Stepwise mutation of a nanobody against a Nitriliruptor response regulator

The target was a response regulator transcription factor from Nitriliruptor.

Target sequence: MTRILIVEDDPHVAALVTGLLEFEGYEVVTAVDGLEGLFKVRNADVDAVVLDVMMPDIDGTRVLQQLLEEHDGSLPVPILVMTGSTLGARRCRELLGVRAVIDKPFDPEVLVERVREMLAAATDGPTS

Starting nanobody, numbered sequentially rather than by an antibody scheme: EVQLVESGGGLVQAGGSLRLSCVASGIINSLFSAAWYRQPPGNERDWVATIKRRGIEYADSVKGRFTVSRDNAKNTLYLQMNSLEPEDTATYYCWDNFNKIWGQGTLVTVSS

Computed backbone of the complex, before any changes:
């Protein structure tokens, strides 16, 4: 069962994204802040992370920074970023790639497609 | 800018082994859903193996002889090829499914 962690402090956004991903057949776990997010990346056997980088107190950029430090400059799982900041989005695109950043407010179809692509088996992908 | 670079190809005698590498550069969010393909001389590109977060799948022709792995610390995908046969002669490519990028290929020649 594919398990996705959502790190999001806004309960309405978390519920929306949870509903979208559960409808697609994913198992969803949530974290309301960066500390809980880090704990669950380490302990909850997640396959991917959907991360809001604009959270109060411990923001998502610190989650990324901590994971990179723990993993010698790499990531343990793929990460998709949600952000409402154009400046923060640029930094994340440079680090994670343009396909890994979704602006808020987001198109639900785009979010679902990016998660699918992030986790899809390659035998389903390339035709050329 | 994201690039995939394969290496480790060469000439080997039948029964031998080679280990291919595919290194992703430019971004750190790569090679989590990835695959190896090969193109024999004069033929189409064939699927060899796929790695995703929770599984690895192999083409029947290589099962038991080839092993795929990923080194998270090096952002590198590997293909360990054992018991090589002349039919394994091909240019081998890696594919990153999320970033939609092919590598440039590395040639493996297996002699009798």
């Amino acid at each position: 069962m594919t398990r996705i962690l959502i790190v999001e402090d806004d309960p309405h956004v978390a519920a929306l994204v949870t509903g979208l991903l559960e409808f697609e057949g994913y198992e969803v776990v949530t974290a309301v802040d960066g500390l809980e997010g880090l704990f669950k990346v380490r302990n909850a056997d997640v396959d991917a992370v959907v991360l809001d980088v604009m959270m109060p107190d411990i923001d998502g950029t610190r989650v990324l920074q901590q994971l990179l430090e723990e993993h010698d400059g790499s990531l343990p799982v793929p990460i998709l970023v949600m952000t409402g900041s154009t400046l923060g989005a640029r930094r994340c695109r440079e680090l994670l790639g343009v396909r890994a950043v979704i602006d808020k407010p987001f198109d639900p179809e785009v979010l679902v497609e990016r998660v699918r692509e992030m986790l899809a088996a390659a035998t389903d992908g390339p035709t050329s | 800018e994201v690039q995939l670079v394969e290496s480790g190809g060469g000439l080997v005698q039948a029964g031998g082994s080679l280990r291919l590498s595919c290194v992703a550069s430019g971004i750190i969010n790569s090679l989590f859903s990835a695959a190896w393909y090969r193109q024999p001389p004069g033929n189409e590109r064939d699927w060899v193996a796929t790695i995703k977060r929770r599984g690895i799948e192999y083409a029947d022709s290589v099962k038991g002889r080839f092993t795929v792995s990923r080194d998270n610390a090096k952002n590198t995908l590997y293909l360990q090829m054992n018991s090589l046969e002349p039919e394994d002669t091909a240019t081998y490519y890696c594919w990153d499914n999320f970033n939609k990028i092919w590598g440039q290929g590395t040639l493996v020649t297996v002699s009798s």

All structures and outcomes described here are model predictions, and none was tested experimentally.

Trial 1 introduced S33A in CDR1, where the serine hydrogen-bonded to the backbone of target Ala120. The variant outperformed the starting design in silico and became the incumbent. The alanine rested against target Leu119 and Ala120, and binder Asn97 took up a hydrogen bond to that Ala120 backbone. A small nonpolar group probably suited this helix end.

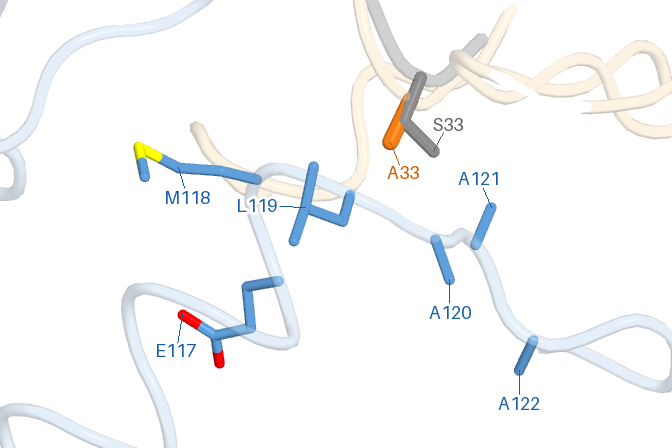
S33A beside target Leu119 and Ala120, with the old side chain gray, the new one orange and target residues blue. The close-ups each come from a single predicted structure, whose polar contacts are dashed; only those that persist from model to model count as bonds in the text.

Trial 2 made R54N in CDR2, replacing an arginine that formed salt bridges with target Asp45 and Asp47 and bonded to the Met1 backbone. This variant was expected to be a much weaker binder than the incumbent. It could not be placed reliably on the target, plausibly because asparagine lacks the charge and reach to engage the acidic loop.

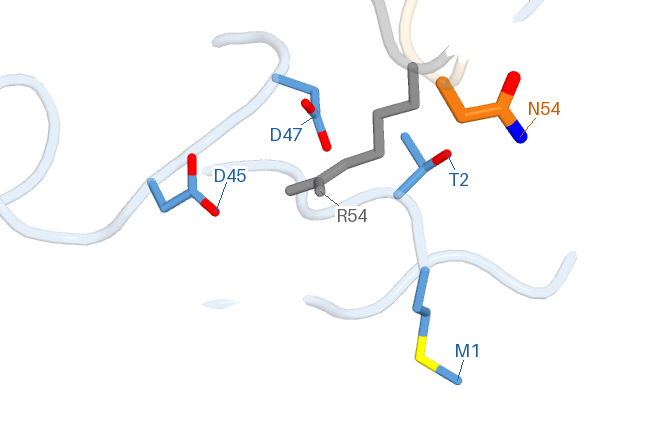
R54N, superimposed on the earlier pose, near target Met1, Asp45 and Asp47.

Trial 3 combined T50L in CDR2 with F98M in CDR3. The threonine had touched target Ala121, and the phenylalanine target Arg99, Ala100, Arg114, Glu117 and Met118. The pair was predicted to stabilize the complex and was carried forward. Leucine reached target Thr123, while methionine kept target Ala100, Met118 and a backbone hydrogen bond to Arg99. A flexible chain may have fitted better than a ring, but neither mutation was tested alone.

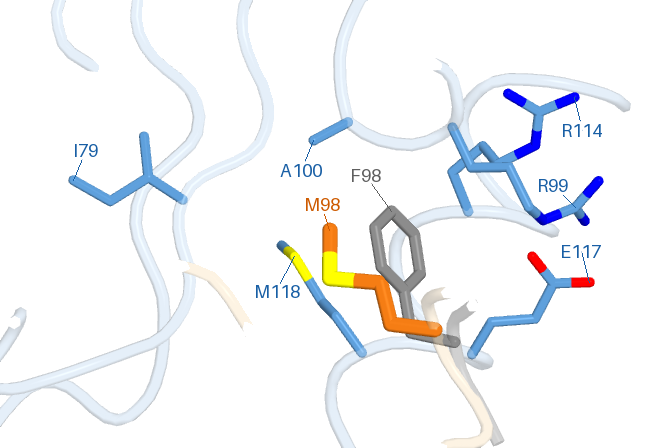
F98M among target Arg99, Ala100, Arg114, Glu117 and Met118.

In trial 4, L50Y replaced the leucine lying against target Thr123. The variant underperformed the incumbent by a wide margin in silico. No dependable binding geometry emerged, suggesting that the aromatic ring was too bulky for this site.

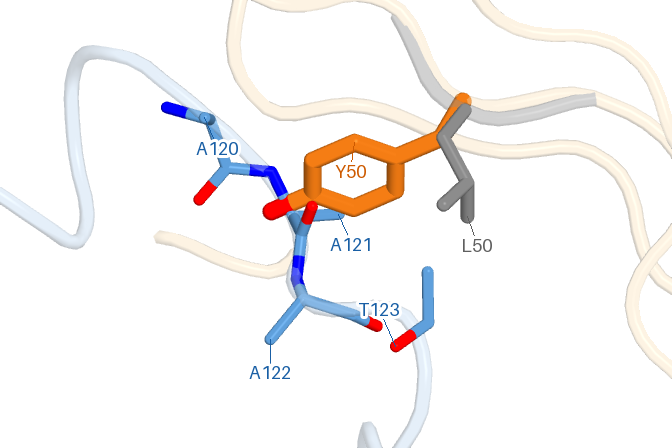
L50Y, overlaid on the earlier pose, beside target Ala120 to Thr123.

Trial 5 tested A34L at a CDR1 position that only grazed target Ala121. The mutation was predicted to destabilize the complex greatly. Leucine added no real contact, and binder Ala33, Leu50 and Lys52 parted from target Leu119, Thr123 and Ala120, respectively. The extra volume may have displaced the binder's own loops.

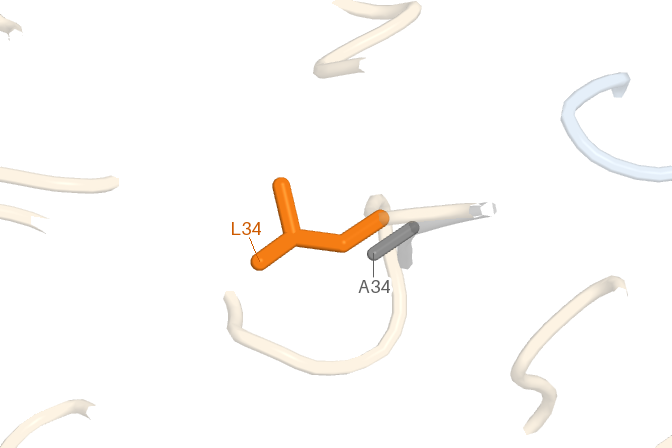
A34L, with the earlier binder superimposed on the new pose.

Trial 6 made R53S in CDR2. The arginine had touched target Asp47, Pro78 and Leu119 and bonded to the Asp47 backbone. Expected to be a stronger binder, the variant became the incumbent. Serine retained contact with target Asp47 and a main-chain hydrogen bond with Leu119, while binder Arg54 regained a bond to target Met1 that had lapsed in trial 3. The smaller residue perhaps gave its neighbor room to settle.

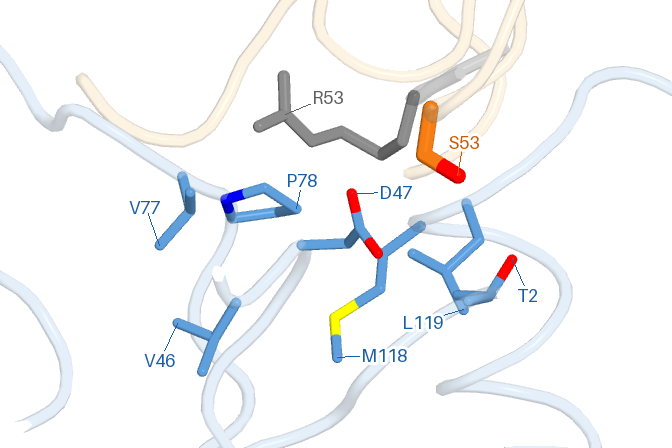
R53S near target Asp47, Pro78 and Leu119.

Trial 7 paired N97E with M98F in CDR3. The asparagine had bonded to the backbones of target Glu117 and Ala120, and the methionine lay against target Ala100 and Met118. In silico, the pair underperformed severely. Phenylalanine recovered its earlier contacts, but glutamate lost the asparagine's hydrogen bonds, presumably because it cannot donate to backbone carbonyls. Either mutation could have contributed.

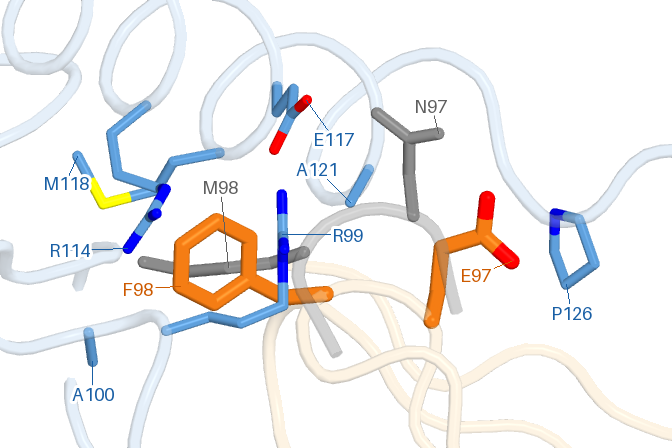
N97E and M98F with target Arg99, Glu117, Met118 and Ala121.

Trial 8 brought I27V and A33R into CDR1, where the isoleucine touched target Leu96 and Gly97 and the alanine target Met118 to Ala120. A much weaker binder was expected. Valine kept its partners and added target Leu95. Arginine bonded to the backbone of target Leu119, while binder Ser53 lost its bond to that residue, so the long side chain may have crowded CDR2, although its effect was not isolated.

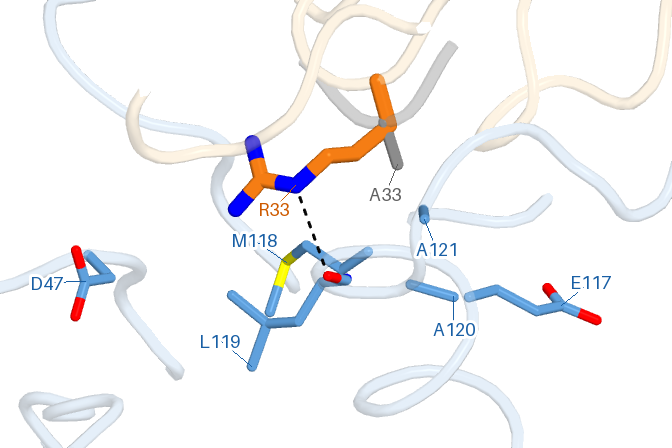
A33R beside target Asp47, Leu119 and Ala120.

Trial 9 applied N97D to the asparagine that bonded to target Glu117 and Ala120. A large destabilization of the complex was predicted. Aspartate still touched target Ala121 but made neither bond. Because size hardly changed, the likely causes were the missing amide donor and a negative charge near target Glu117, both shared by the glutamate of trial 7.

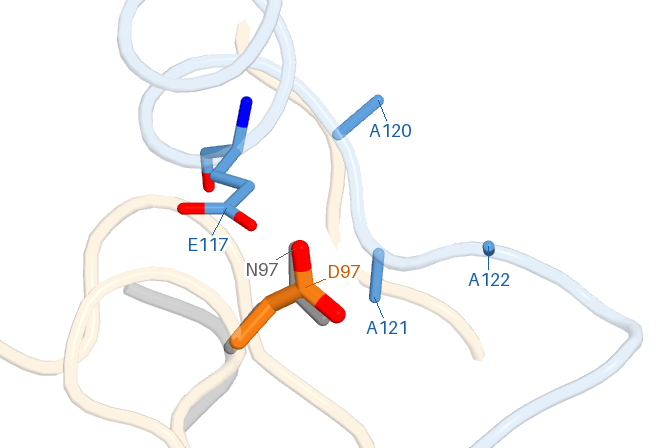
N97D near target Glu117, Ala120 and Ala121.

Trial 10 restored starting residues through L50T and S53R, replacing the leucine on target Thr123 and the serine on target Asp47 and Leu119. The variant greatly underperformed the incumbent in silico. Threonine engaged target Ala121 and Ala122, arginine lacked the main-chain bond with target Leu119, and binder Arg54 released target Met1. This was consistent with crowding at position 53, though threonine may have shared the cost.

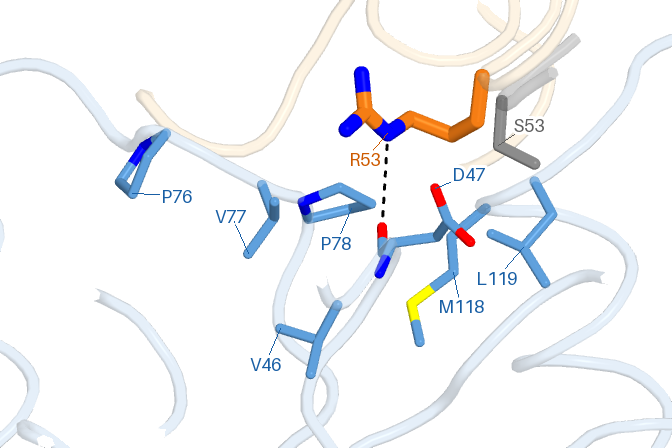
S53R among target Asp47, Pro78 and Leu119.

Trial 11 placed A34P at the alanine that lightly brushed target Ala121. The result was expected to be a far weaker binder. Proline remained equally peripheral, and lost contacts included that of binder Ala33 with target Met118. These small shifts explained little; like leucine, proline may have disturbed the nanobody's own structure.

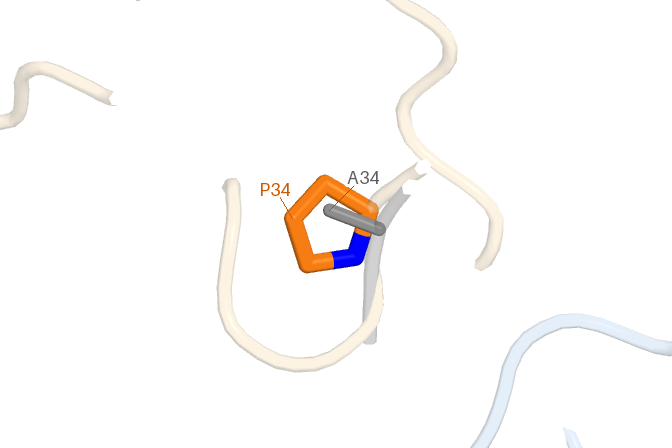
A34P, with no target residue near enough to be drawn.

In trial 12, S53D altered the serine next to target Asp47 and Leu119. The mutation was predicted to destabilize the complex. Aspartate kept the main-chain bond and gained a hydrogen bond to target Thr2, but left target Asp47. Repulsion between the carboxylates probably outweighed the gain.

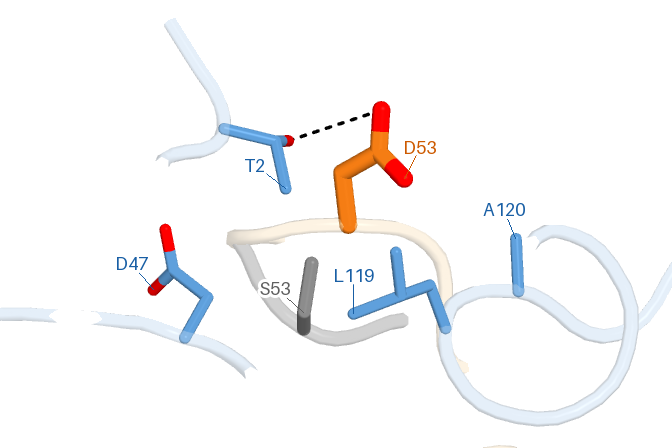
S53D with target Thr2, Asp47 and Leu119.

Trial 13 joined A33G with K100R. The alanine had rested on target Met118 to Ala120, and the CDR3 lysine formed a salt bridge with target Glu117 while lying near the like-charged Arg99. This combination underperformed heavily in silico. Its position on the target was uncertain, leaving no contacts to interpret. Glycine may have loosened CDR1, or arginine may have fitted poorly beside target Arg99.

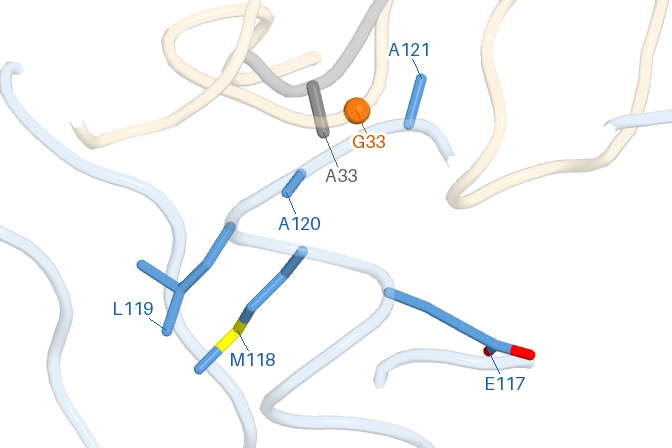
A33G, laid over the earlier pose, alongside target Glu117 to Ala121.

Trial 14 tested I27L, where the isoleucine met target Leu96 and Gly97. Predicted binding was essentially unchanged, and the incumbent stayed. Leucine made the same contacts, suggesting that the exact branching mattered little.

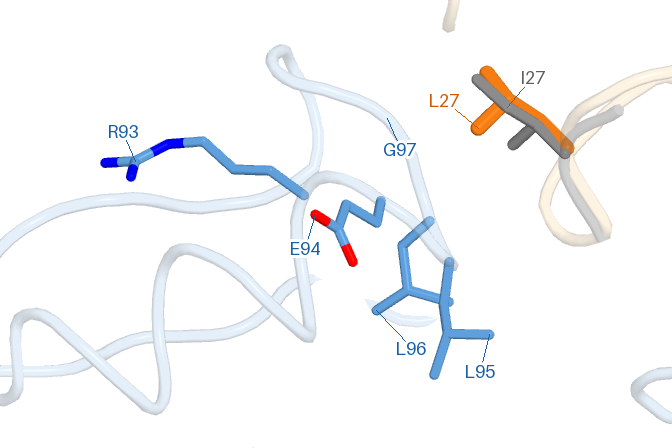
I27L beside target Leu95, Leu96 and Gly97.

Trial 15 combined L50N and R54K, changing the leucine on target Thr123 and the arginine that engaged target Met1, Asp45 and Asp47. The variant was expected to be a weaker binder. Asparagine bonded to the backbone of target Ala121, while lysine held only target Asp47. Lysine probably could not span the acidic loop as the broader guanidinium group did, although it was not tested alone.

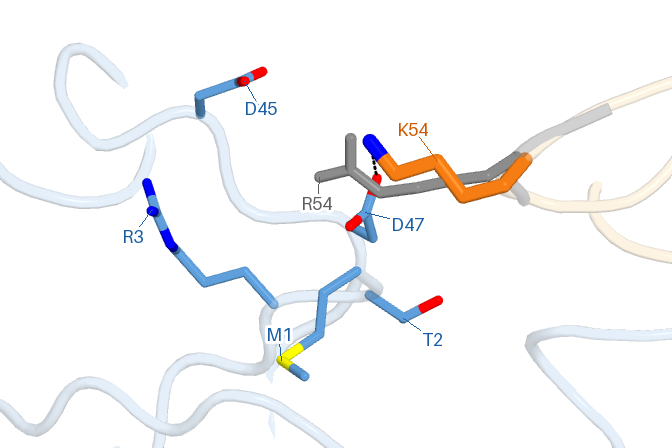
R54K near target Met1, Asp45 and Asp47.

Trial 16 paired L50N with E57D in CDR2; the leucine touched target Thr123, which the glutamate barely reached. The variant performed on a par with the incumbent in silico and was not adopted. Asparagine again bonded to target Ala121, and aspartate made no lasting contact. Asparagine thus appeared tolerable, pointing to R54K as the likelier liability in trial 15.

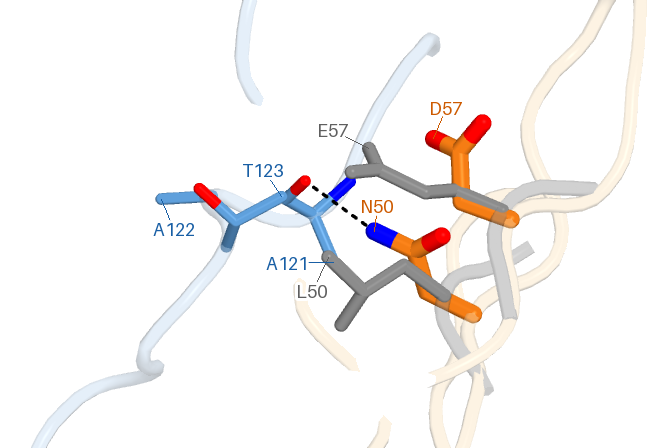
L50N and E57D beside target Ala121, Ala122 and Thr123.

Trial 17 made M98Y at the methionine contacting target Ala100 and Met118. The complex was predicted to be strongly destabilized. Tyrosine additionally touched target Arg114 and Glu117 and bonded to the Arg99 backbone, so lost contacts were not the explanation. As suspected for phenylalanine, a rigid ring may have fitted poorly despite touching more of the target.

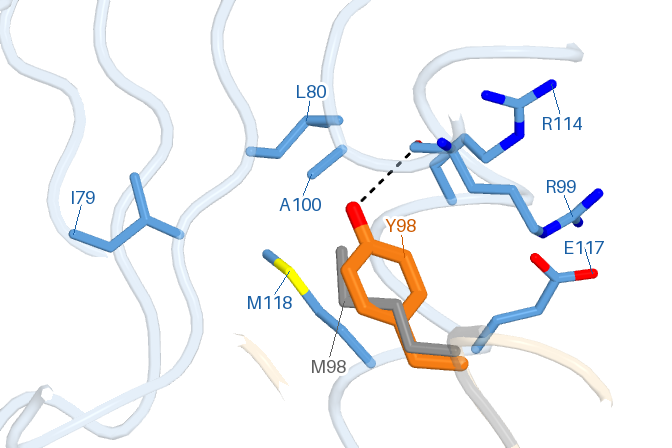
M98Y among target Arg99, Ala100, Arg114, Glu117 and Met118.

Trial 18 introduced F32Y in CDR1, where the ring lay along target Leu75, Pro76, Val77 and Pro78. The variant underperformed sharply in silico. Tyrosine bonded to the backbone of target Leu75 but lost nonpolar contact with it and Pro76, and binder Arg54 lost its salt bridge to target Asp45. Accommodating the hydroxyl probably shifted the ring on this hydrophobic loop.

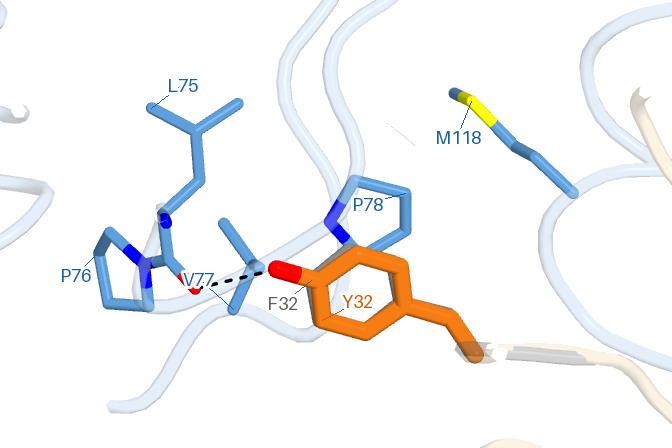
F32Y against target Leu75 to Pro78.

Trial 19 tested I28P in CDR1. The isoleucine had touched target Leu68, Leu75, Leu95 and Leu96 and shared a main-chain bond with Leu95. The variant was expected to bind about as well as the incumbent, which was retained. Proline touched target Leu68, Ser74 and Leu75 and lost that bond, but a new one from binder Asn29 to the backbone of target Leu96 may have compensated.

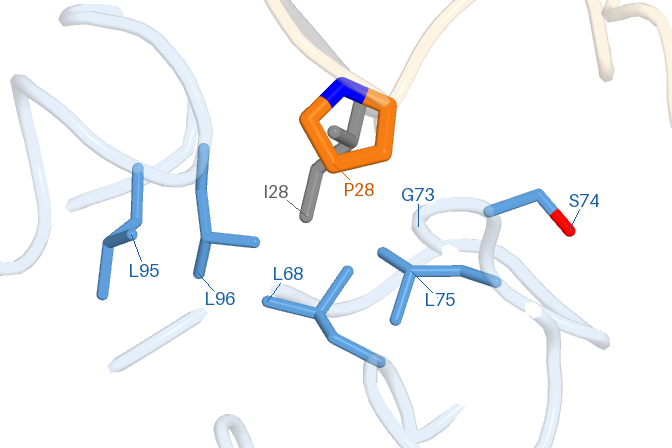
I28P near target Leu68, Ser74, Leu75 and Leu95.

The best design overall was that of trial 6, carrying S33A, T50L, R53S and F98M. It was expected to be a much stronger binder than the starting nanobody, and its interface was predicted with confidence.

Final sequence: EVQLVESGGGLVQAGGSLRLSCVASGIINSLFAAAWYRQPPGNERDWVALIKSRGIEYADSVKGRFTVSRDNAKNTLYLQMNSLEPEDTATYYCWDNMNKIWGQGTLVTVSS

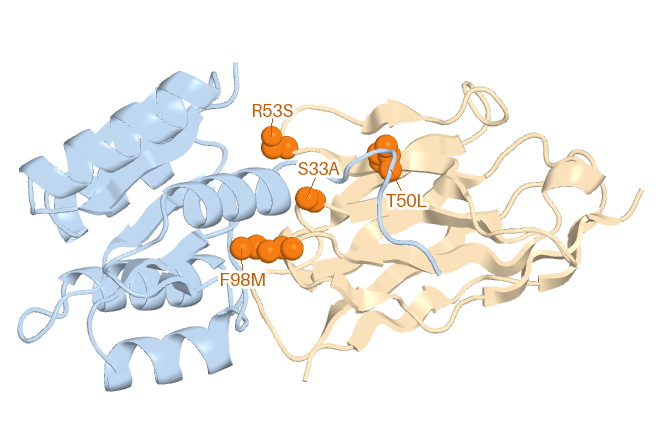
The whole final complex, with the target pale blue, the binder pale orange and side chains that differ from the start as orange spheres.

Overall, the predictions favored a binder that covered the target's hydrophobic patch around Leu75, Pro78 and Leu96 with Phe32 and nonpolar residues at the more permissive positions 27 and 28. They favored binder Arg54 against target Asp45 and Asp47, and a neutral hydrogen-bond donor, binder Asn97, against the backbone of target Glu117 and Ala120. Around target Met118 and Leu119, small or flexible binder side chains were preferred: alanine at 33, serine at 53 and probably methionine at 98. Binder position 50 appeared to accept leucine or asparagine. The changes predicted to be worth avoiding were acidic residues at 53 or 97, arginine at 53, loss of arginine at 54, tyrosine at 32, 50 or 98, and leucine or proline at 34.